# Mutating a nanobody against a bacterial pathogenicity locus protein

The surface that this nanobody covers on its target, a bacterial protein annotated as "pathogenicity locus", is built from short helices and the loops around them. It combines acidic and basic side chains with aromatic and aliphatic ones, and extends toward the end of the chain. All structures and outcomes described here are computed, and none comes from an experiment.

Target sequence: MKTNYSKPQVIKNLKVIPGVGDKTAGDLWTLGIRQVSDLQGKDPELLYHRLCHEAGYQIDRCMLYVLRCAVYYASNPVHDPNLLKWWNWKDHSDQAKPK

Starting nanobody: EVQLQASGGGLVQAGGSLRLSCAASGRSFNAYSVAWFRQAPGKEREFVTAITAFGGRTSYTDSVKGRFTISRDNAKNTVYLEMNSLKPEDTAVYYCATALITTLSSLRRESSLKYWGQGTQVTVSS

Predicted structure:
Amino acid sequence: MKTNYSKPQVIKNLKVIPGVGDKTAGDLWTLGIRQVSDLQGKDPELLYHRLCHEAGYQIDRCMLYVLRCAVYYASNPVHDPNLLKWWNWKDHSDQAKPK
Amino acid sequence: EVQLQASGGGLVQAGGSLRLSCAASGRSFNAYSVAWFRQAPGKEREFVTAITAFGGRTSYTDSVKGRFTISRDNAKNTVYLEMNSLKPEDTAVYYCATALITTLSSLRRESSLKYWGQGTQVTVSS
């Protein structure tokens, strides 16, 4: 098993993650992610803040939602299809609350 | 969809200990952050503690720091609340709730939690 894939191959492999295109796969490469399983046990909040620090500005918050979904994808062998939709990981404030 | 069952409450003397459990039915519980809230008679429901789904980051309200410990066992789809050095002011119905939110500060807000369990009564006698 090879553990040192080229950057183009890593980007291709990471794009299997829902919501991860060329740009996001490049961001994951910058974070040191080399394969999908490297996301297991990672904290999407820390990954997002590291990306913002590396970029020198606050990246759009949708990136955090994509990272939440990506860590879920990598951490589970079987997936709920609704949890593979990265927009379902957005922060939510709903005035119709359970009683 | 997640259904939650909080359990482990009871009557205990001041200084005593209890362990609450928040067990989930349904798949993918390990994707949800969990918060505990409590409601004393005649009072508003208040945040107690939370643990994030990923990274296991924890937050506690000041009045329980050092006495309460939250933990999770994803293999059992359960979150635990160990309560030590209990005081009469800890008397309340304790509720667990979940969300896909991974931001600790958001989990302190009742409006951020989507699924709520039925409560379990904790009574601390002096």

Residues are numbered sequentially along each chain, without an antibody numbering scheme. The nanobody begins with all three of its binding loops, CDR1, CDR2 and CDR3, touching the target. Each step mutates the best design so far, called the parent, and is compared with it.

Step 1. Arginine 57 to phenylalanine, in CDR2, decreases predicted affinity sharply. The arginine forms a salt bridge with the target's Asp43 and rests against its Leu46, whereas the mutant cannot be placed on the target with confidence. A phenyl ring could suit a leucine but offers a carboxylate no countercharge, which probably explains the loss. The parent is kept.

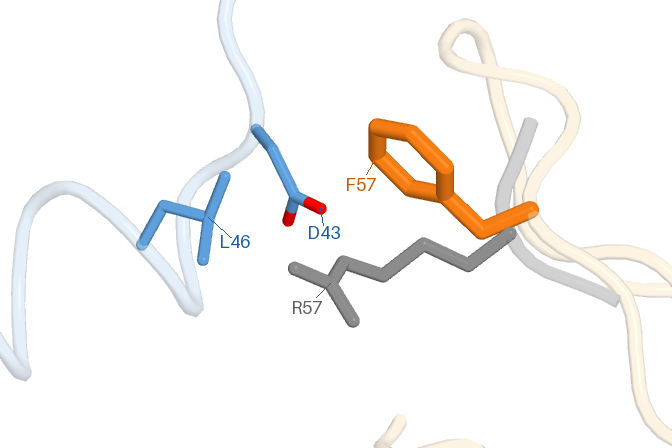
Arginine 57 to phenylalanine, laid onto the parent's pose near target Asp43 and Leu46, with the old side chain gray, the new one orange and target residues blue. Each close-up shows one of several predicted models, with close polar atoms joined by dashes; the text goes by what most predictions agree on, which may be fewer bonds.

Step 2. With glycine 55 to serine in CDR2 and leucine 104 to phenylalanine in CDR3, predicted affinity increases. Gly55 only grazes the target's Asp43, while serine, whose hydroxyl suits a carboxylate, hydrogen bonds to it and packs against it. Neither residue at 104 makes a lasting contact. The binder's Glu110 gains a salt bridge with target Lys97, although Ser28 loses its hold on target Tyr72 and Thr102 stops packing against target Arg68. The serine is a plausible cause, but the two mutations are not separated. Both pass into the new parent.

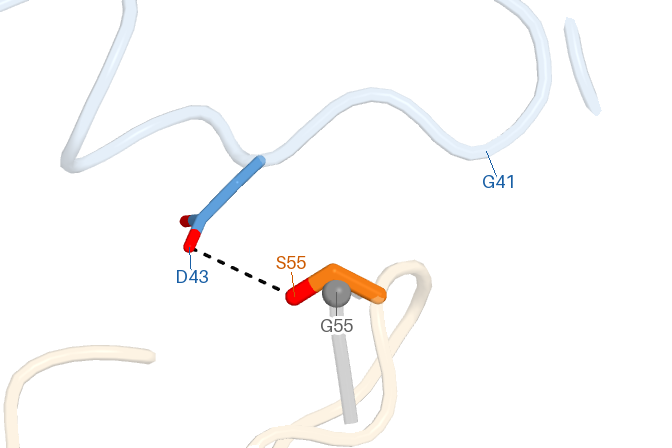
Glycine 55 to serine, with target Gly41 and Asp43.

Step 3. Threonine 103 to leucine, in CDR3, brings a large decrease in predicted affinity. Thr103 hydrogen bonds to the target's Glu45, Arg61 and Arg68, engaging Glu45 through its backbone as well. Leucine merely lies against Glu45. The neighboring Thr102 also loses its bond to Arg68, though Ser28 regains one to target Tyr72. This charged site appears to need the hydroxyl, and threonine stays.

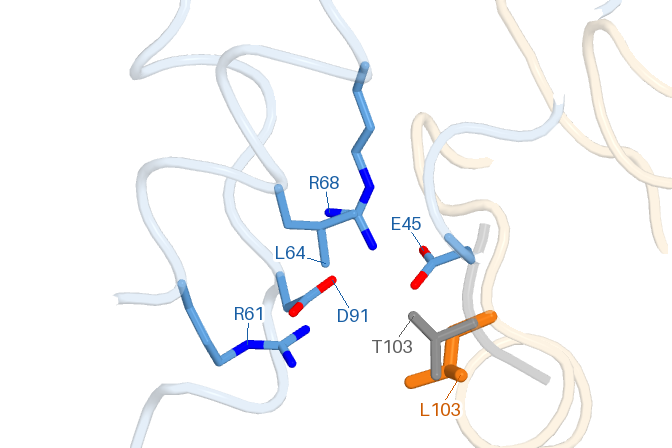
Threonine 103 to leucine, with target Glu45, Arg61, Leu64, Arg68 and Asp91.

Step 4. Serine 55 to aspartate in CDR2, paired with leucine 113 to methionine in CDR3, decreases predicted affinity greatly. Asp55 gives up the serine's bond to target Asp43 and only brushes Gly41, plausibly because the two carboxylates repel. Leu113 had skimmed target Ala96, and Met113 makes a backbone hydrogen bond to target Ser93. The whole binder shifts, picking up contacts with target Ser75, Gln95 and Pro98 while Thr102 and Thr103 lose part of their hydrogen bonding. This step alone cannot apportion the blame, and the pair is discarded.

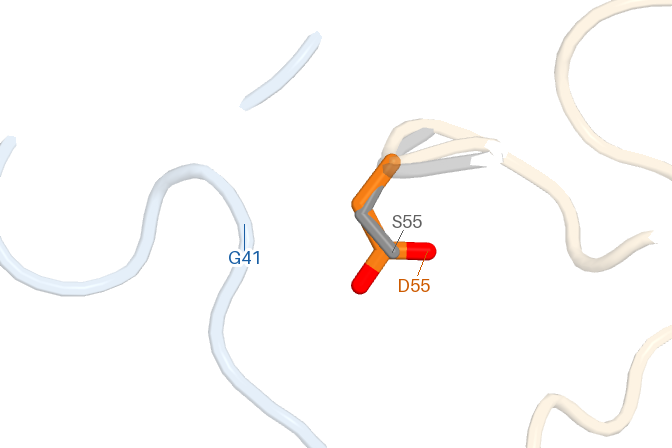
Serine 55 to aspartate near target Gly41, with the parent laid onto the new pose.

Step 5. Combining asparagine 30 to glutamine in CDR1 with threonine 102 to histidine in CDR3 causes a steep decrease in predicted affinity. In the parent, Asn30 hydrogen bonds to target Asn76, and Thr102 to target Glu45 and Arg68. No reliable pose emerges for the mutant. Both replacements are polar but larger, so either might spoil the bonding geometry. Neither is retained.

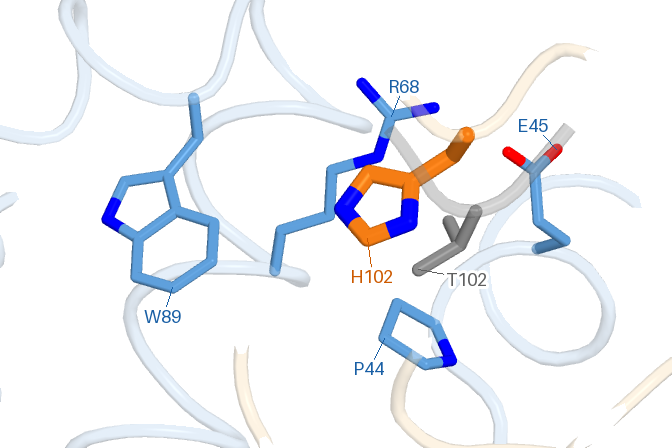
Threonine 102 to histidine, with target Pro44, Glu45, Arg68 and Trp89.

Step 6. When the mutation is threonine 103 to tyrosine, predicted affinity decreases heavily. Like leucine, tyrosine packs against target Glu45 but makes none of threonine's hydrogen bonds. Thr102 again lets go of target Arg68, while Ser28 returns to target Tyr72. A hydroxyl on the far end of a ring seems badly placed for this site, so the parent stands.

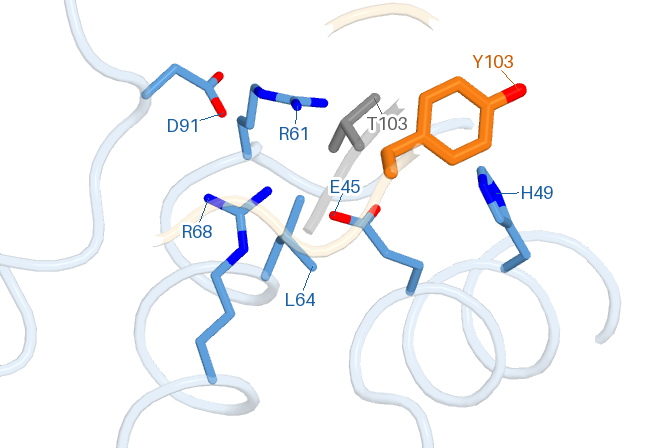
Threonine 103 to tyrosine, with target Glu45, His49, Arg61, Leu64, Arg68 and Asp91.

Step 7. Lysine 114 to aspartate and tyrosine 115 to glutamate, both in CDR3, together decrease predicted affinity by a wide margin. Neither original residue touches the target consistently, yet the mutant has no dependable pose. Lost contacts do not explain this, although the added negative charge or the missing ring might disturb the loop. Both mutations are dropped.

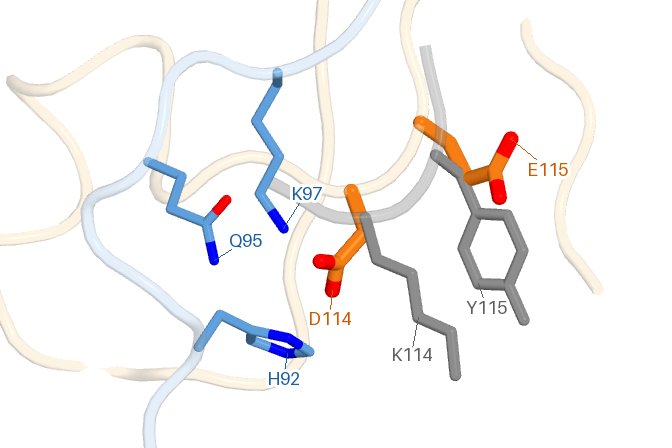
Lysine 114 to aspartate and tyrosine 115 to glutamate, with target His92, Gln95 and Lys97.

Step 8. A mutant carrying threonine 103 to tyrosine and glutamate 110 to proline, both in CDR3, shows a large decrease in predicted affinity. Tyr103 again trades the hydrogen bonds for packing on target Glu45, and Pro110 cannot keep the salt bridge with target Lys97. Thr102 packs no longer on Glu45, while Ser28 recovers target Tyr72. Since the tyrosine is very costly alone, little can be concluded about the proline. The parent is unchanged.

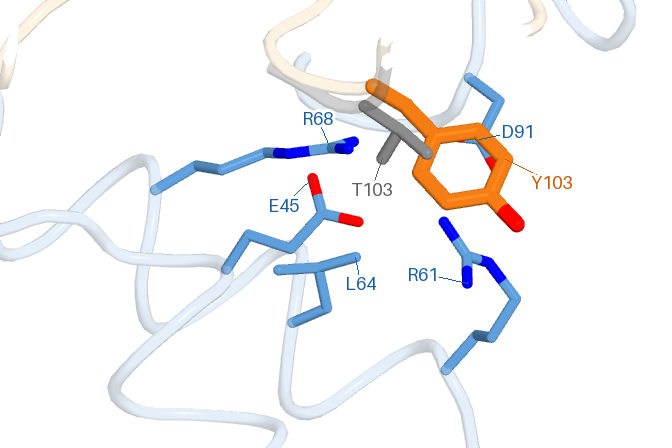
Threonine 103 to tyrosine, with target Glu45, Arg61, Leu64, Arg68 and Asp91.

Step 9. Leucine 100 to glutamate, in CDR3, strongly decreases predicted affinity. The leucine sits against the target's Leu83 and Trp89, and the mutant yields no trustworthy complex. A carboxylate on this hydrophobic patch would presumably shed water without finding a partner. Leucine remains.

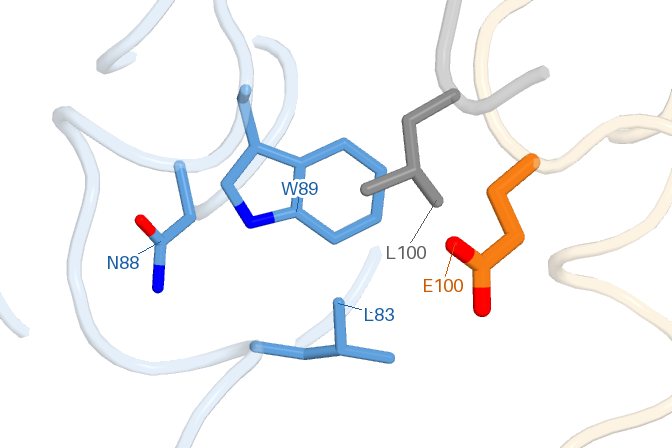
Leucine 100 to glutamate, with target Leu83, Asn88 and Trp89.

Step 10. Leucine 113 to methionine, on its own, increases predicted affinity. The contacts do not show why: leucine only skims target Ala96, methionine has no persistent partner, and the salt bridge from Glu110 to target Lys97 disappears. The result does point to Asp55 as the likely liability in step 4. This mutant becomes the parent.

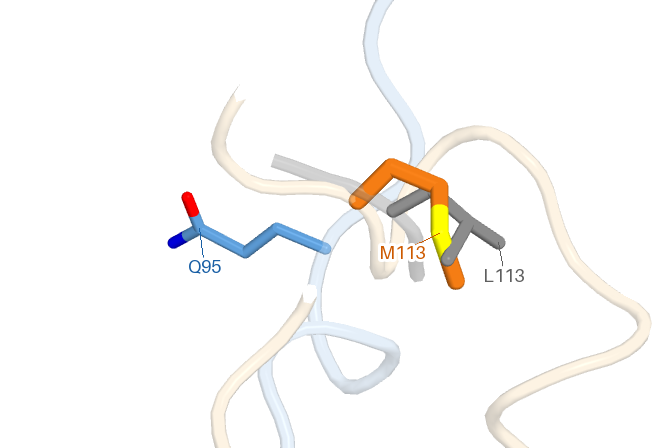
Leucine 113 to methionine, with target Gln95.

Step 11. Tyrosine 32 to glutamate, in CDR1, produces a marked decrease in predicted affinity. Tyrosine makes only a glancing contact with target Leu83, and glutamate makes no steady one. So small a change hardly accounts for the outcome. The ring may support the binder's own loops, or a charge may be unwelcome near the hydrophobic patch. Tyrosine is kept.

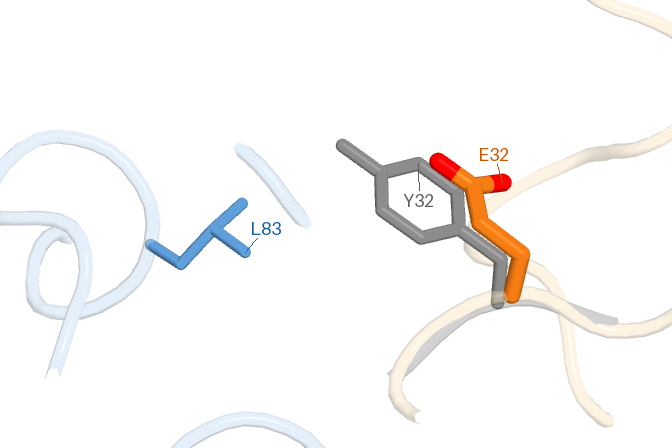
Tyrosine 32 to glutamate, with target Leu83.

Step 12. Serine 28 to valine in CDR1, together with leucine 100 to glycine in CDR3, decreases predicted affinity severely. The parent's Ser28 lightly touches target Tyr72, Asp80 and Leu83, and the mutant's position on the target is uncertain. Glycine removes the side chain that covers target Leu83 and Trp89, making it the likelier cause, though valine may contribute. Both are set aside.

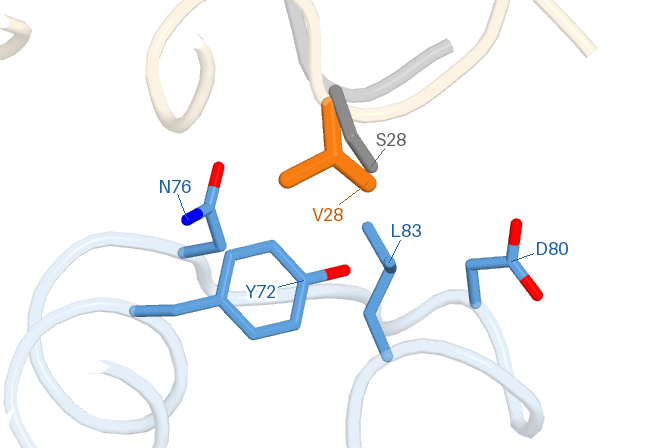
Serine 28 to valine, laid onto the parent's pose near target Tyr72, Asn76, Asp80 and Leu83.

Step 13. After serine 112 to glycine, in CDR3, predicted affinity decreases greatly. Serine brushes the target's His92 and Ser93, and glycine only His92. These faint contacts explain little, but glycine's extra backbone freedom could make the loop harder to hold in its bound shape. The parent carries on.

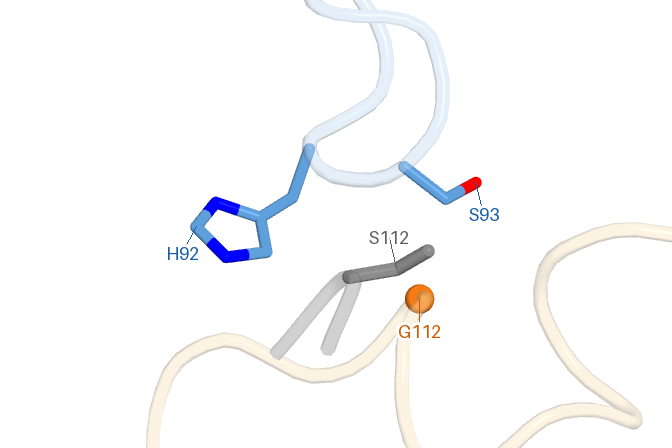
Serine 112 to glycine, with target His92 and Ser93.

Step 14. Leucine 100 to isoleucine decreases predicted affinity, though not drastically. Isoleucine still packs against target Trp89 but no longer against Leu83. The isomers differ in where the side chain branches, so shape appears to matter here as well as hydrophobicity. Leucine is retained.

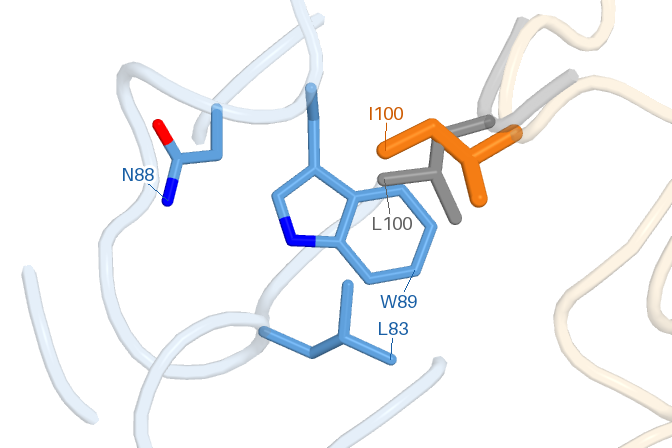
Leucine 100 to isoleucine, with target Leu83, Asn88 and Trp89.

Step 15. Serine 28 to glycine plus threonine 103 to tyrosine gives a pronounced decrease in predicted affinity. The mutant cannot be positioned reliably, so its contacts are unknown. Tyrosine already broke the bonds to target Glu45, Arg61 and Arg68 in step 6, and any further cost of removing Ser28's light contacts cannot be isolated. Neither mutation goes forward.

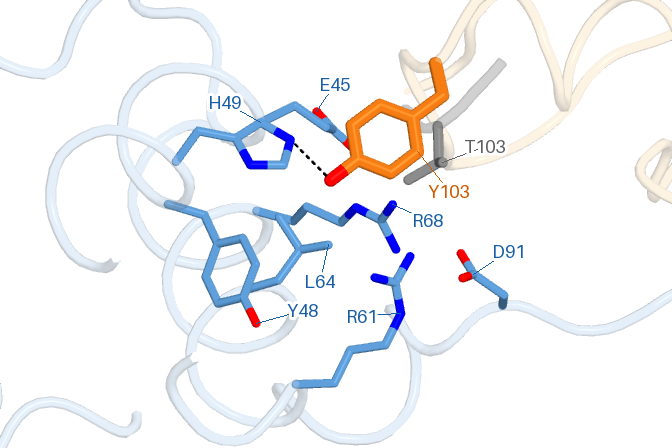
Threonine 103 to tyrosine, with target Glu45, Tyr48, His49, Arg61, Leu64, Arg68 and Asp91.

Step 16. Phenylalanine 54 to tyrosine, in CDR2, decreases predicted affinity sharply. Phenylalanine nestles among the target's Pro44, Val71, Tyr72 and Trp89. Tyrosine keeps only Val71 of these and lies toward Gly41 and Ser75, suggesting that the nonpolar pocket cannot accommodate its hydroxyl. Thr102 exchanges target Glu45 for Asp43, and Ser55 stops packing against Asp43. Added contacts with target Lys97 and Pro98 do not compensate, and phenylalanine stays.

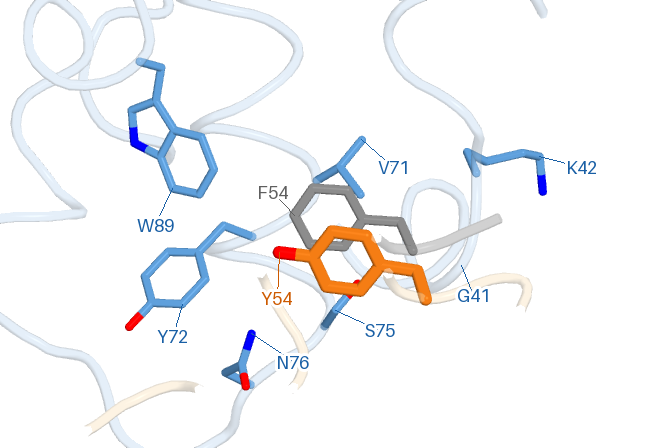
Phenylalanine 54 to tyrosine, with target Gly41, Lys42, Val71, Tyr72, Ser75, Asn76 and Trp89.

Step 17. With isoleucine 101 to alanine, in CDR3, predicted affinity increases. Both residues pack against target Asp91, but the smaller one may let the loop settle closer. Thr102 now packs against target Arg68, Ser106 meets target Asp91, and Ser111 forms a backbone-to-backbone hydrogen bond with target Ser93. The binder's Ala31 loses contact with target Trp89. Alanine joins the parent.

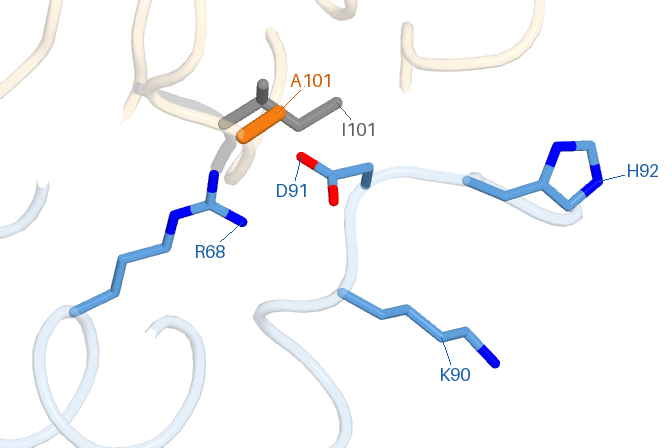
Isoleucine 101 to alanine, with target Arg68, Lys90, Asp91 and His92.

Step 18. Threonine 103 to valine results in a large decrease in predicted affinity. Valine is nearly threonine's shape, with a methyl replacing the hydroxyl, yet it only packs against target Glu45 and loses the bonds to Glu45, Arg61 and Arg68. Renewed packing of Ser28 on target Tyr72 does not offset this. Alongside leucine and tyrosine, valine suggests that the site needs a hydroxyl close to the backbone. Threonine is kept.

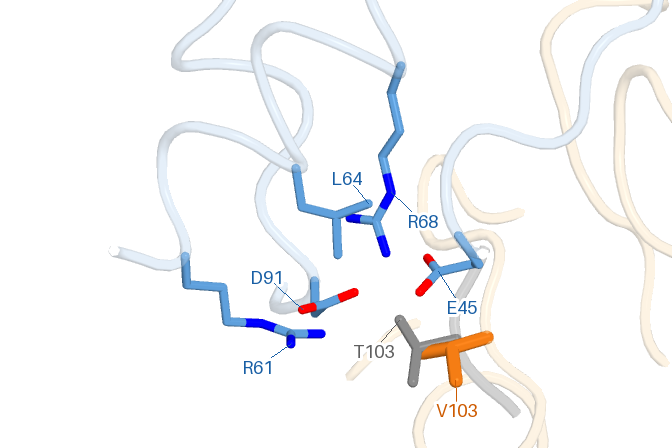
Threonine 103 to valine, with target Glu45, Arg61, Leu64, Arg68 and Asp91.

The best design is the product of step 17. It carries glycine 55 to serine, isoleucine 101 to alanine, leucine 104 to phenylalanine and leucine 113 to methionine. Its interface is modelled with confidence, and its predicted affinity is far above that of the starting nanobody.

Final nanobody: EVQLQASGGGLVQAGGSLRLSCAASGRSFNAYSVAWFRQAPGKEREFVTAITAFSGRTSYTDSVKGRFTISRDNAKNTVYLEMNSLKPEDTAVYYCATALATTFSSLRRESSMKYWGQGTQVTVSS

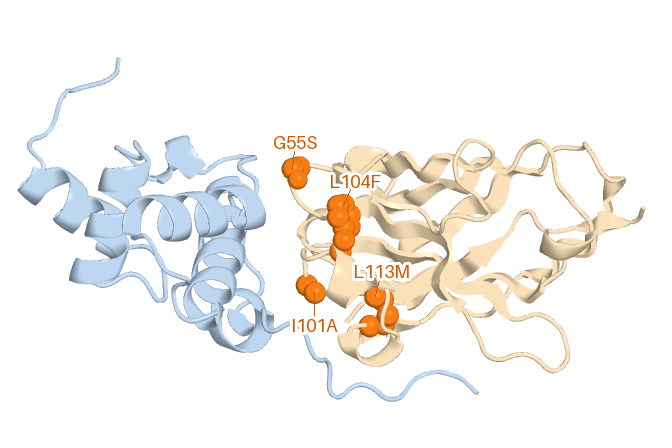
The final complex, with the target pale blue, the binder pale orange and the side chains that differ from the start as orange spheres.

Against this target, the predictions favor closely fitted hydrophobic side chains beside a polar network. The binder's Phe54 fills the pocket of target Pro44, Val71, Tyr72 and Trp89, and its Leu100 spans target Leu83 and Trp89. The charged cluster of target Glu45, Arg61 and Arg68 favors threonine at binder position 103, supported by Thr102. Target Asp43 is well served by a positive charge at binder position 57 and a small hydrogen bond donor at 55.

A small side chain is favored at binder position 101, next to target Asp91. In the final model, binder residues 110 to 116 follow the target from Asp91 to Pro98, partly through backbone hydrogen bonds. Methionine is favored at binder position 113, for reasons that remain unclear.

The predictions argue against an acid facing target Asp43, a hydroxyl on the binder's Phe54, a charge or altered branching at its Leu100, and nonpolar or bulky replacements for its Thr103. They also advise caution with the binder's Tyr32, Ser112 and the Lys114 and Tyr115 pair, where mutation is costly despite little direct contact in the parents tested.